Designing a nanobody against a Pseudomonas DUF3828 protein

How can a binder cover a surface where greasy side chains lie among charged ones? On this DUF3828 domain-containing protein from Pseudomonas, the site spans strands, helices and loops, mixing tryptophan, isoleucine and leucine with acids and bases. Burying nonpolar groups is generally favorable, but burying a charge without a partner is costly. All structures and effects on binding here are a prediction model's estimates, not measurements.

Target sequence: MRLHKKVYQALCLSALGLVLLGCSDKASTPQATVKQLADWYLKNGFKEGYSALFNIDDAKPLFDPAIIRLLGQAEAERDRQIKAHPEDKPPFVDNMFITGFQDRVDRYRITDTHQWGEIAHSQLAWSTLGDSTFNDTKVLLRKTPEGWRITDIIYDENHPAHRLTEALKIDR

Starting nanobody sequence: EVQLVESGGGQVETGGSLRLSCQASGSLSSLLLVAWFRQRPGKEREFVATIGSGLGITTYGSSVKGRFTISRDNAKSTVYLQMNSLKPEDTAVYYCYALRFRSKSWGQGTQVTVSS

Predicted complex (target, then binder):
Amino acid sequence: MRLHKKVYQALCLSALGLVLLGCSDKASTPQATVKQLADWYLKNGFKEGYSALFNIDDAKPLFDPAIIRLLGQAEAERDRQIKAHPEDKPPFVDNMFITGFQDRVDRYRITDTHQWGEIAHSQLAWSTLGDSTFNDTKVLLRKTPEGWRITDIIYDENHPAHRLTEALKIDR
Amino acid sequence: EVQLVESGGGQVETGGSLRLSCQASGSLSSLLLVAWFRQRPGKEREFVATIGSGLGITTYGSSVKGRFTISRDNAKSTVYLQMNSLKPEDTAVYYCYALRFRSKSWGQGTQVTVSS
Repeated sequence: MRLHKKVYQALCLSALGLVLLGCSDKASTPQATVKQLADWYLKNGFKEGYSALFNIDDAKPLFDPAIIRLLGQAEAERDRQIKAHPEDKPPFVDNMFITGFQDRVDRYRITDTHQWGEIAHSQLAWSTLGDSTFNDTKVLLRKTPEGWRITDIIYDENHPAHRLTEALKIDR
Repeated sequence: EVQLVESGGGQVETGGSLRLSCQASGSLSSLLLVAWFRQRPGKEREFVATIGSGLGITTYGSSVKGRFTISRDNAKSTVYLQMNSLKPEDTAVYYCYALRFRSKSWGQGTQVTVSS
């Protein structure tokens, strides 16, 4: 009992050079959610090939519950196809549902974040190894009691119907 | 540029209902989201509700959650705001808002007046 109370107090102290995530203002901003997604993707999207959906569990809390359901459905369909058709390329193994393209990325920029009460949108731009150009995406977010959650990612200004919520749909 | 036309405003008694409409000049699928905002007398414009163009994920401002419902009809390029259990504090000009990848558009607004 007293240990848990003492731990909560220590987690809230940031002035001593220890930043505690539970009390950080960074955890309460749209930019912080987008940064966490981008950092997760650089770290985990390319473990043993193109593996974002295989490593998605740590990133799920960054998404709206409706997106988490789509991620779960995509995982289940991928696994079903692996079992049923082991010599075929299964769906959802190419990371395109994060960035809209297949190339490995090594950098990102978060630019142009706008917040309107309980909704926000942010520009997230990706760059590939050895490339000086960035590819913009638009991340949509809403505020929940657990923090800002991603509700969609639009990969391309010229094809706004190409987005996370379409990329995760299962074909019959 | 997207044109947005609101309709359905008017006067209603406390406890009544209204449905606002926002018709967009193009396909709703070309938009990232559509939202309703309102401006109460003497107040800043505030967020009311939004619907995303993908799955139709909705978000509501805390003062309207449980009473208002946002929805869309893609065939008519129209977004609706169903307002139930109206209160005098819901009296405002209601604005439709649409987001595109690099731009945003506002409607001209429609007045809602809730009498005691």

Residues are numbered sequentially along each chain, not by an antibody scheme. Each trial modifies the best design so far and is compared with it.

Trial 1. Problem: What does T58F do in the binder's CDR2 loop? Solution: The variant underperforms in silico and is set aside. Thr58 only grazes target Arg142, and Phe58 makes no lasting contact. The ring apparently finds nothing to cover, though so small a contact change hardly explains the result.

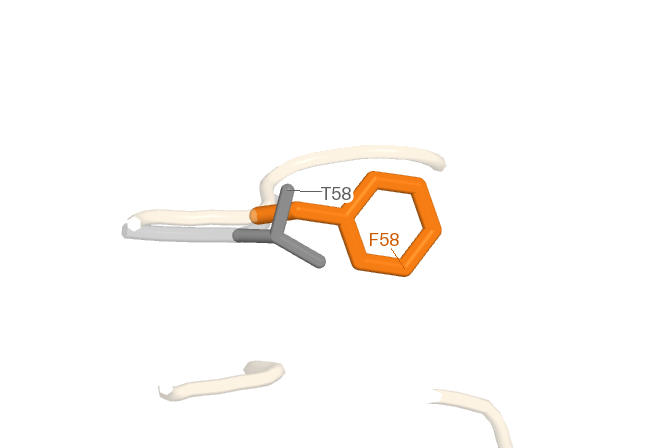
T58F, with no target residue near enough to draw; close-ups show old side chains in gray, new ones in orange and target residues in blue. In every panel, a dashed line is a polar contact in that particular model; the text goes by what most predictions agree on, which may be fewer bonds.

Trial 2. Problem: How do S29N in CDR1 and K104D in CDR3 fare together? Solution: The modelled interface improves, and both are carried forward. Asn29, like the serine, brushes target Pro160 and Arg163, while Asp104 gives up the lysine's faint touch on target Trp116. Binder Leu31 loses a backbone hydrogen bond to target Arg163. These contacts do not explain the gain, and neither substitution can be credited alone.

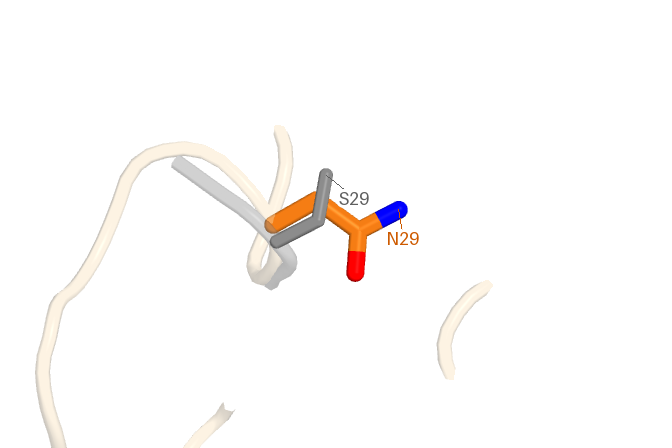
S29N, with no target residue near enough to draw.

Trial 3. Problem: What follows from S53T and L55G, both in CDR2? Solution: The pair outperforms the best design so far in silico and is kept. Position 53 loses its slight contact with target Arg163. Leu55 rests against target Leu70 and Thr165, whereas Gly55 only skims Arg163, Thr165 and Glu166. In exchange, the binder's Gly56 backbone hydrogen-bonds to target Thr165, and its Leu32 meets target Pro160. A more flexible loop may settle closer, but the substitutions are not tested separately.

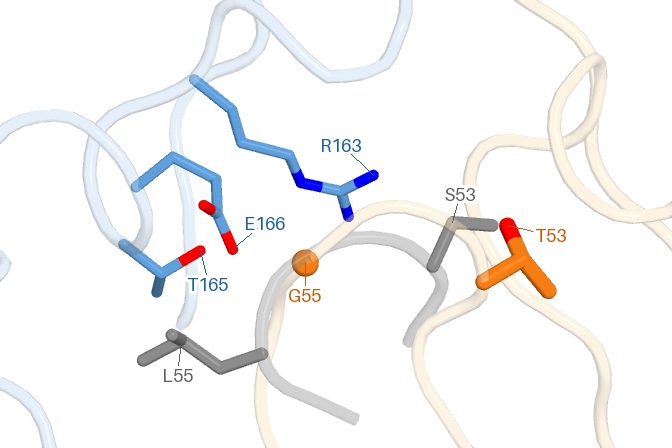
L55G and S53T near target Arg163, Thr165 and Glu166, with the old binder laid onto the new pose.

Trial 4. Problem: What happens with I57K in CDR2 and D104G in CDR3? Solution: The modelled interface deteriorates sharply, and both are discarded. Ile57 normally lies against target Ala66 and Thr151, while Asp104 at most brushes target Trp116 and His121. The variant cannot be placed reliably, so its contacts are unknown. A charge in isoleucine's largely nonpolar niche is a plausible cause, though the glycine may contribute.

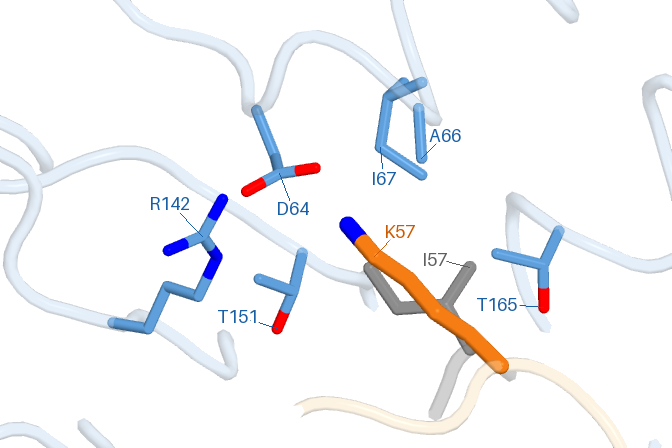
I57K laid onto the earlier design's pose, near target Asp64, Ala66, Ile67, Arg142, Thr151 and Thr165.

Trial 5. Problem: How does I57V, which removes one carbon, compare? Solution: It underperforms in silico, so isoleucine stays. Val57 retains target Ala66 and Thr151 and adds Ile67, but binder Gly56 loses its backbone hydrogen bond to target Thr165. The shorter side chain may seat the loop differently.

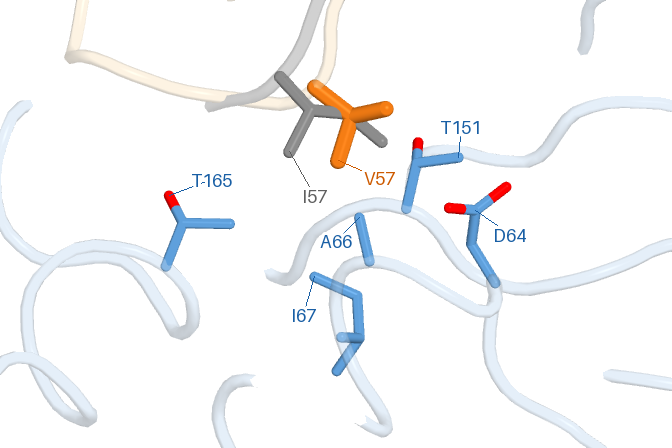
I57V near target Asp64, Ala66, Ile67, Thr151 and Thr165.

Trial 6. Problem: What is the effect of L99F in CDR3? Solution: The variant falls far behind in silico and is dropped. Leu99 sits against target His121, on a strand, whereas phenylalanine leaves the model without a dependable placement for the binder. The rigid ring may be too bulky for this space.

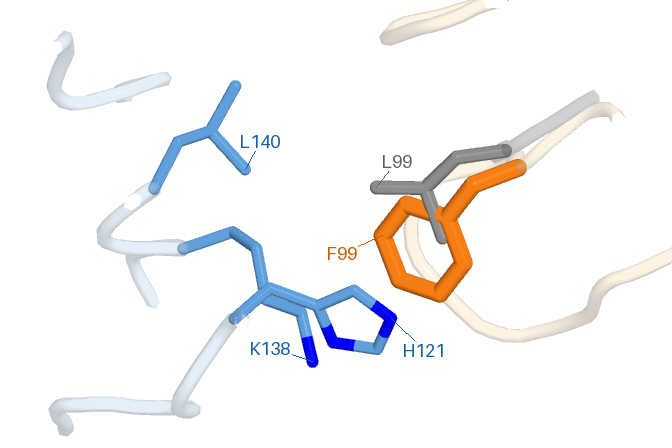
L99F near target His121, Lys138 and Leu140.

Trial 7. Problem: How does CDR2 respond to G54R and I57R? Solution: The modelled interface deteriorates greatly, and neither is kept. Gly54 skims target Ala161, Arg163 and Glu166, while Arg54 leans on Ala161. Arg57 merely grazes target Ala66 and Ile67, giving up isoleucine's firm contact with Ala66 and Thr151, and the bond from binder Gly56 to target Thr165 disappears. Neither arginine gains a salt bridge that might repay the lost fit.

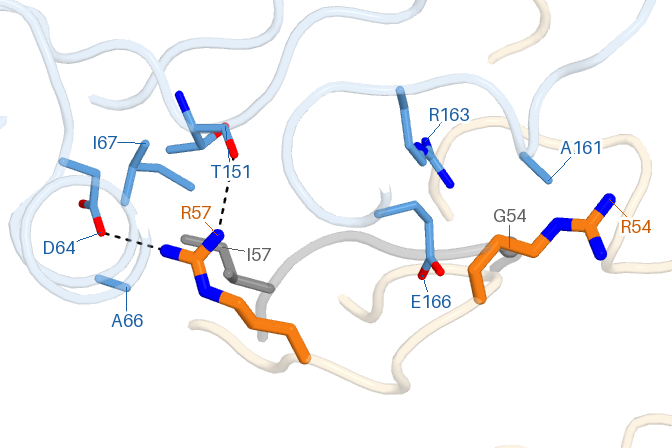
I57R and G54R near target Asp64, Ala66, Ile67, Thr151, Ala161, Arg163 and Glu166.

Trial 8. Problem: Where does F101K in CDR3 leave the design? Solution: It underperforms by a wide margin in silico and is abandoned. Phe101 nestles among target Asp136, Thr137, Lys138, Ile154, Asp156 and Glu157, with a backbone hydrogen bond to Lys138. The lysine variant yields no trustworthy arrangement. Despite the nearby acids, this spot seems to need a broad nonpolar face more than a positive charge.

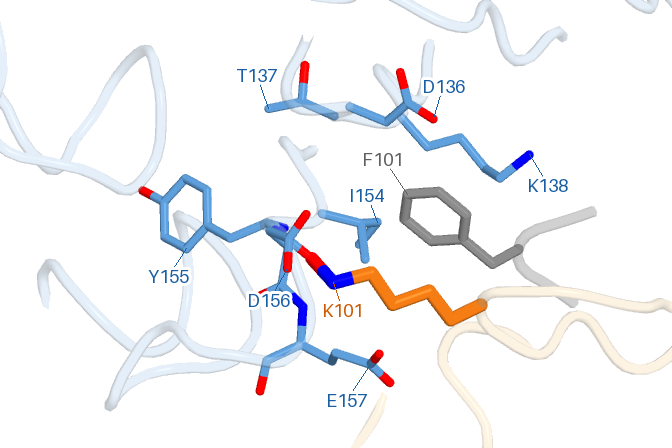
F101K near target Asp136, Thr137, Lys138, Ile154, Tyr155, Asp156 and Glu157.

Trial 9. Problem: What comes of G52E in CDR2? Solution: The modelled interface improves, and this becomes the best design so far. Gly52 has no stable contact, but Glu52 lies against target Leu140 and Thr151 and hydrogen-bonds to the latter. Binder Thr53 gains a hydrogen bond to target Arg163, and binder Thr59 meets target Ile119. Three binder residues give something up: Leu32 leaves target Pro160, Phe37 leaves Ile119, and Gly56 loses its bond to Thr165. Filling vacant space with a hydrogen-bonding side chain seems to outweigh these losses and the like charge of nearby target Asp152.

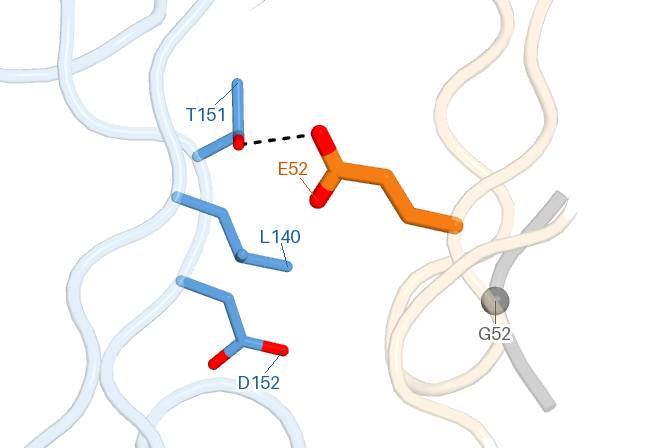
G52E near target Leu140, Thr151 and Asp152.

Trial 10. Problem: How does F101L change matters? Solution: The design underperforms in silico, so phenylalanine remains. Leu101 keeps target Lys138 and Ile154 but loses the ring's wider contacts and the backbone hydrogen bond. Binder Arg102 also loses its salt bridge to target Asp136 and its snug fit against Glu157. New contacts from the binder's Leu31 backbone to target Arg163 and from its Ile57 to target Asp64 evidently do not compensate. Being nonpolar appears insufficient here.

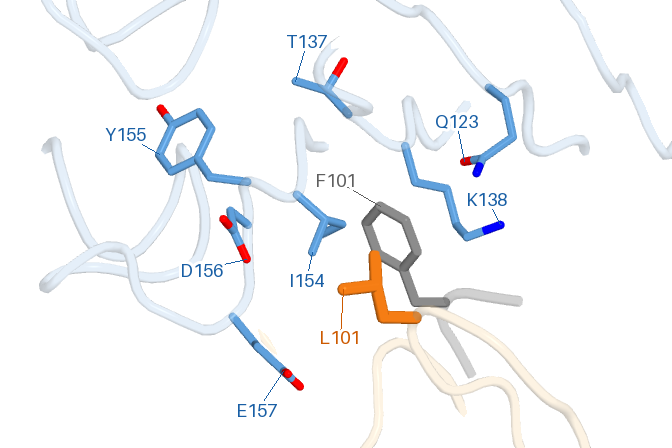
F101L near target Gln123, Thr137, Lys138, Ile154, Tyr155, Asp156 and Glu157.

Trial 11. Problem: What do L33F in CDR1 and E52L in CDR2 bring? Solution: The modelled interface deteriorates, and the pair is dropped. Phe33 presses against target Ile119 and Leu140, where leucine only brushes Leu140. Leu52 escapes the like charge of target Asp152 and still meets Thr151, but loses the hydrogen bond and the Leu140 contact. Those losses may outweigh the ring's gains, though either substitution could be responsible.

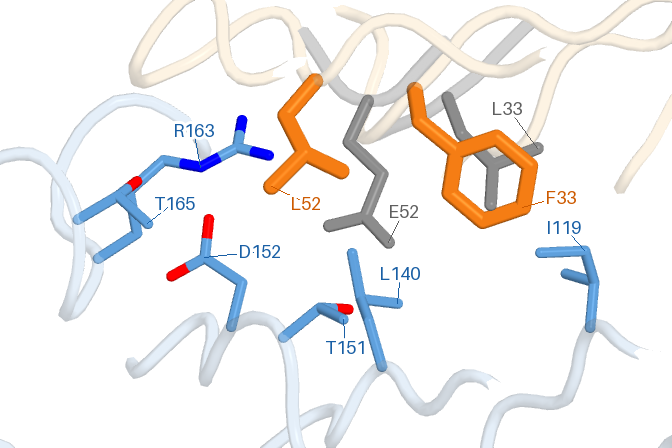
E52L and L33F near target Ile119, Leu140, Thr151, Asp152, Arg163 and Thr165.

Trial 12. Problem: What results from T50I in CDR2 with L99S in CDR3? Solution: This combination underperforms heavily in silico and is not retained. Ile50 adds target Trp116 to the threonine's Ile119 contact, while Ser99 scarcely reaches target His121. The whole binder shifts: its Leu33 moves onto target Trp116 and His121, its Phe47 trades target Glu118 and Ile119 for Gly117, and its Leu32 loses a backbone hydrogen bond to target Arg163. Alongside trial 6, this suggests that position 99 needs a medium size, although Ile50 could also drive the shift.

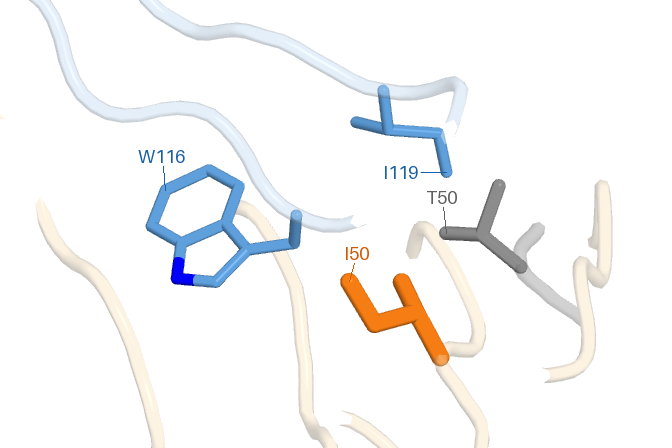
T50I near target Trp116 and Ile119.

Trial 13. Problem: What does L31V do in CDR1? Solution: The modelled interface is essentially unchanged, and leucine stays. Both side chains only graze target Arg163, so shortening this one probably removes little that matters.

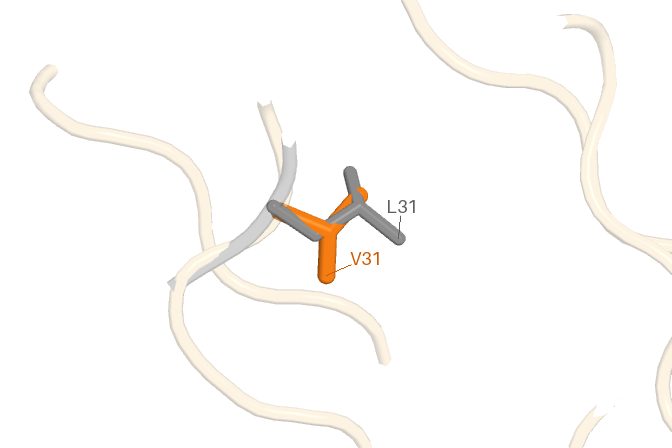
L31V, with no target residue near enough to draw.

Trial 14. Problem: How do R100Q and F101G affect CDR3? Solution: A steep deterioration of the modelled interface rules the pair out. Gln100 loses the arginine's light contact with target Lys138, and Gly101 keeps only a faint touch on that lysine. Binder Arg102 no longer rests against target Glu157, although binder Ile57 gains target Asp64. Given trials 8 and 10, the missing ring is the likelier cause.

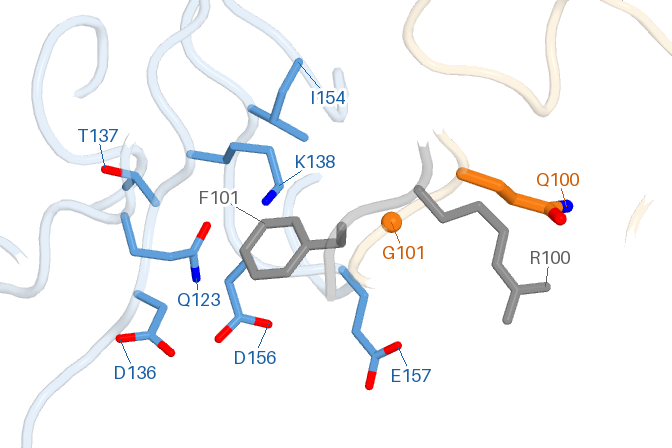
F101G and R100Q near target Gln123, Asp136, Thr137, Lys138, Ile154, Asp156 and Glu157.

Trial 15. Problem: What about L32F in CDR1 combined with F101H? Solution: The variant underperforms in silico and is passed over. Phe32 keeps target Ile154 and the backbone hydrogen bond to Arg163, but now leans on Arg163 instead of Lys138. His101 retains only target Asp156 and Glu157. Binder Phe47 gains target Trp116, while binder Arg102 loses its salt bridge to target Asp136. Both substitutions withdraw from target Lys138, which may explain the decline.

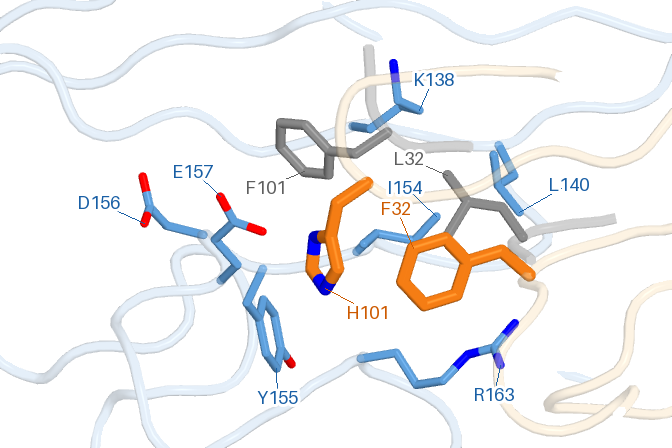
F101H and L32F near target Lys138, Leu140, Ile154, Tyr155, Asp156, Glu157 and Arg163.

Trial 16. Problem: How do L32Q in CDR1 and T53Q in CDR2 fare? Solution: The modelled interface deteriorates severely, and neither is adopted. Gln32 keeps target Ile154 and the backbone bond to Arg163 but loses Lys138. Gln53 lies against target Arg163 without threonine's hydrogen bond. Binder Leu99 and Phe101 gain target Lys138 and Tyr155 respectively, yet binder Phe47 leaves target Glu118, and binder Arg102 loses both its close fit and its salt bridge with target Glu157. The disturbance seems to spread across the interface, and its source is not isolated.

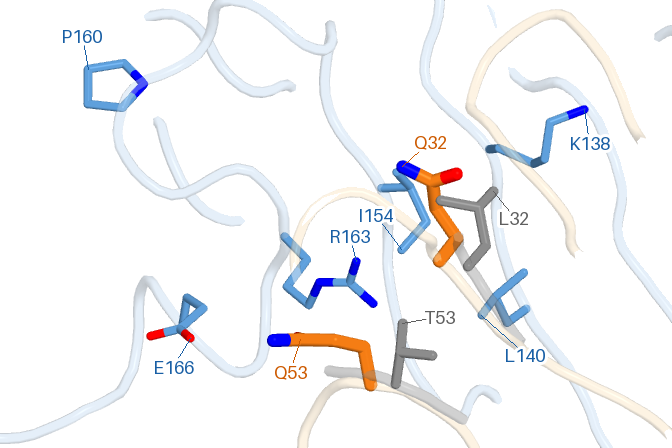
L32Q and T53Q near target Lys138, Leu140, Ile154, Pro160, Arg163 and Glu166.

The best design overall comes from trial 9 and carries S29N, G52E, S53T, L55G and K104D. It far outperforms the starting nanobody in silico, and its interface is predicted with confidence.

Final nanobody sequence: EVQLVESGGGQVETGGSLRLSCQASGSLNSLLLVAWFRQRPGKEREFVATIETGGGITTYGSSVKGRFTISRDNAKSTVYLQMNSLKPEDTAVYYCYALRFRSDSWGQGTQVTVSS

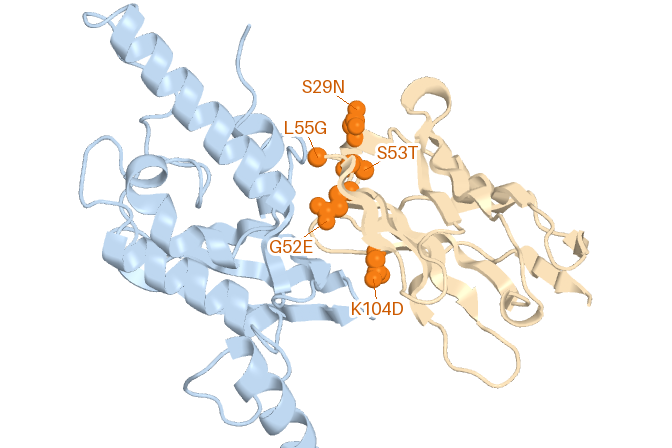
The final complex, with the target in pale blue, the binder in pale orange and side chains that differ from the start as orange spheres.

What does this target want from a binder? In CDR3, the predictions favor phenylalanine at 101, covering target Lys138 and Ile154, beside Arg102, which forms salt bridges with target Asp136 and Glu157. They also favor a medium nonpolar side chain, leucine, at 99 against target His121. In CDR1, Leu32 meets target Lys138 and Ile154 and bonds through its backbone to Arg163.

In CDR2, the predictions favor isoleucine at 57 against target Ala66, Arg142 and Thr151, and glutamate at 52 to reach Leu140 and hydrogen-bond to Thr151. Thr53 and Gly55 are favored as a pair, with Thr53 bonding to target Arg163, while the binder's backbone at 54 and 58 bonds to target Thr165 and Arg142 respectively. Binder Thr50 and Thr59, with the untested framework aromatics Phe37, Phe47 and Trp106, cover the patch around target Trp116 and Ile119.

The predictions weigh against smaller or charged replacements at 101, phenylalanine at 58 or 99, and valine at 57. With less certainty, because other substitutions come with them, they also disfavor positive charges at 57, serine at 99, leucine at 52, and phenylalanine or glutamine at 32.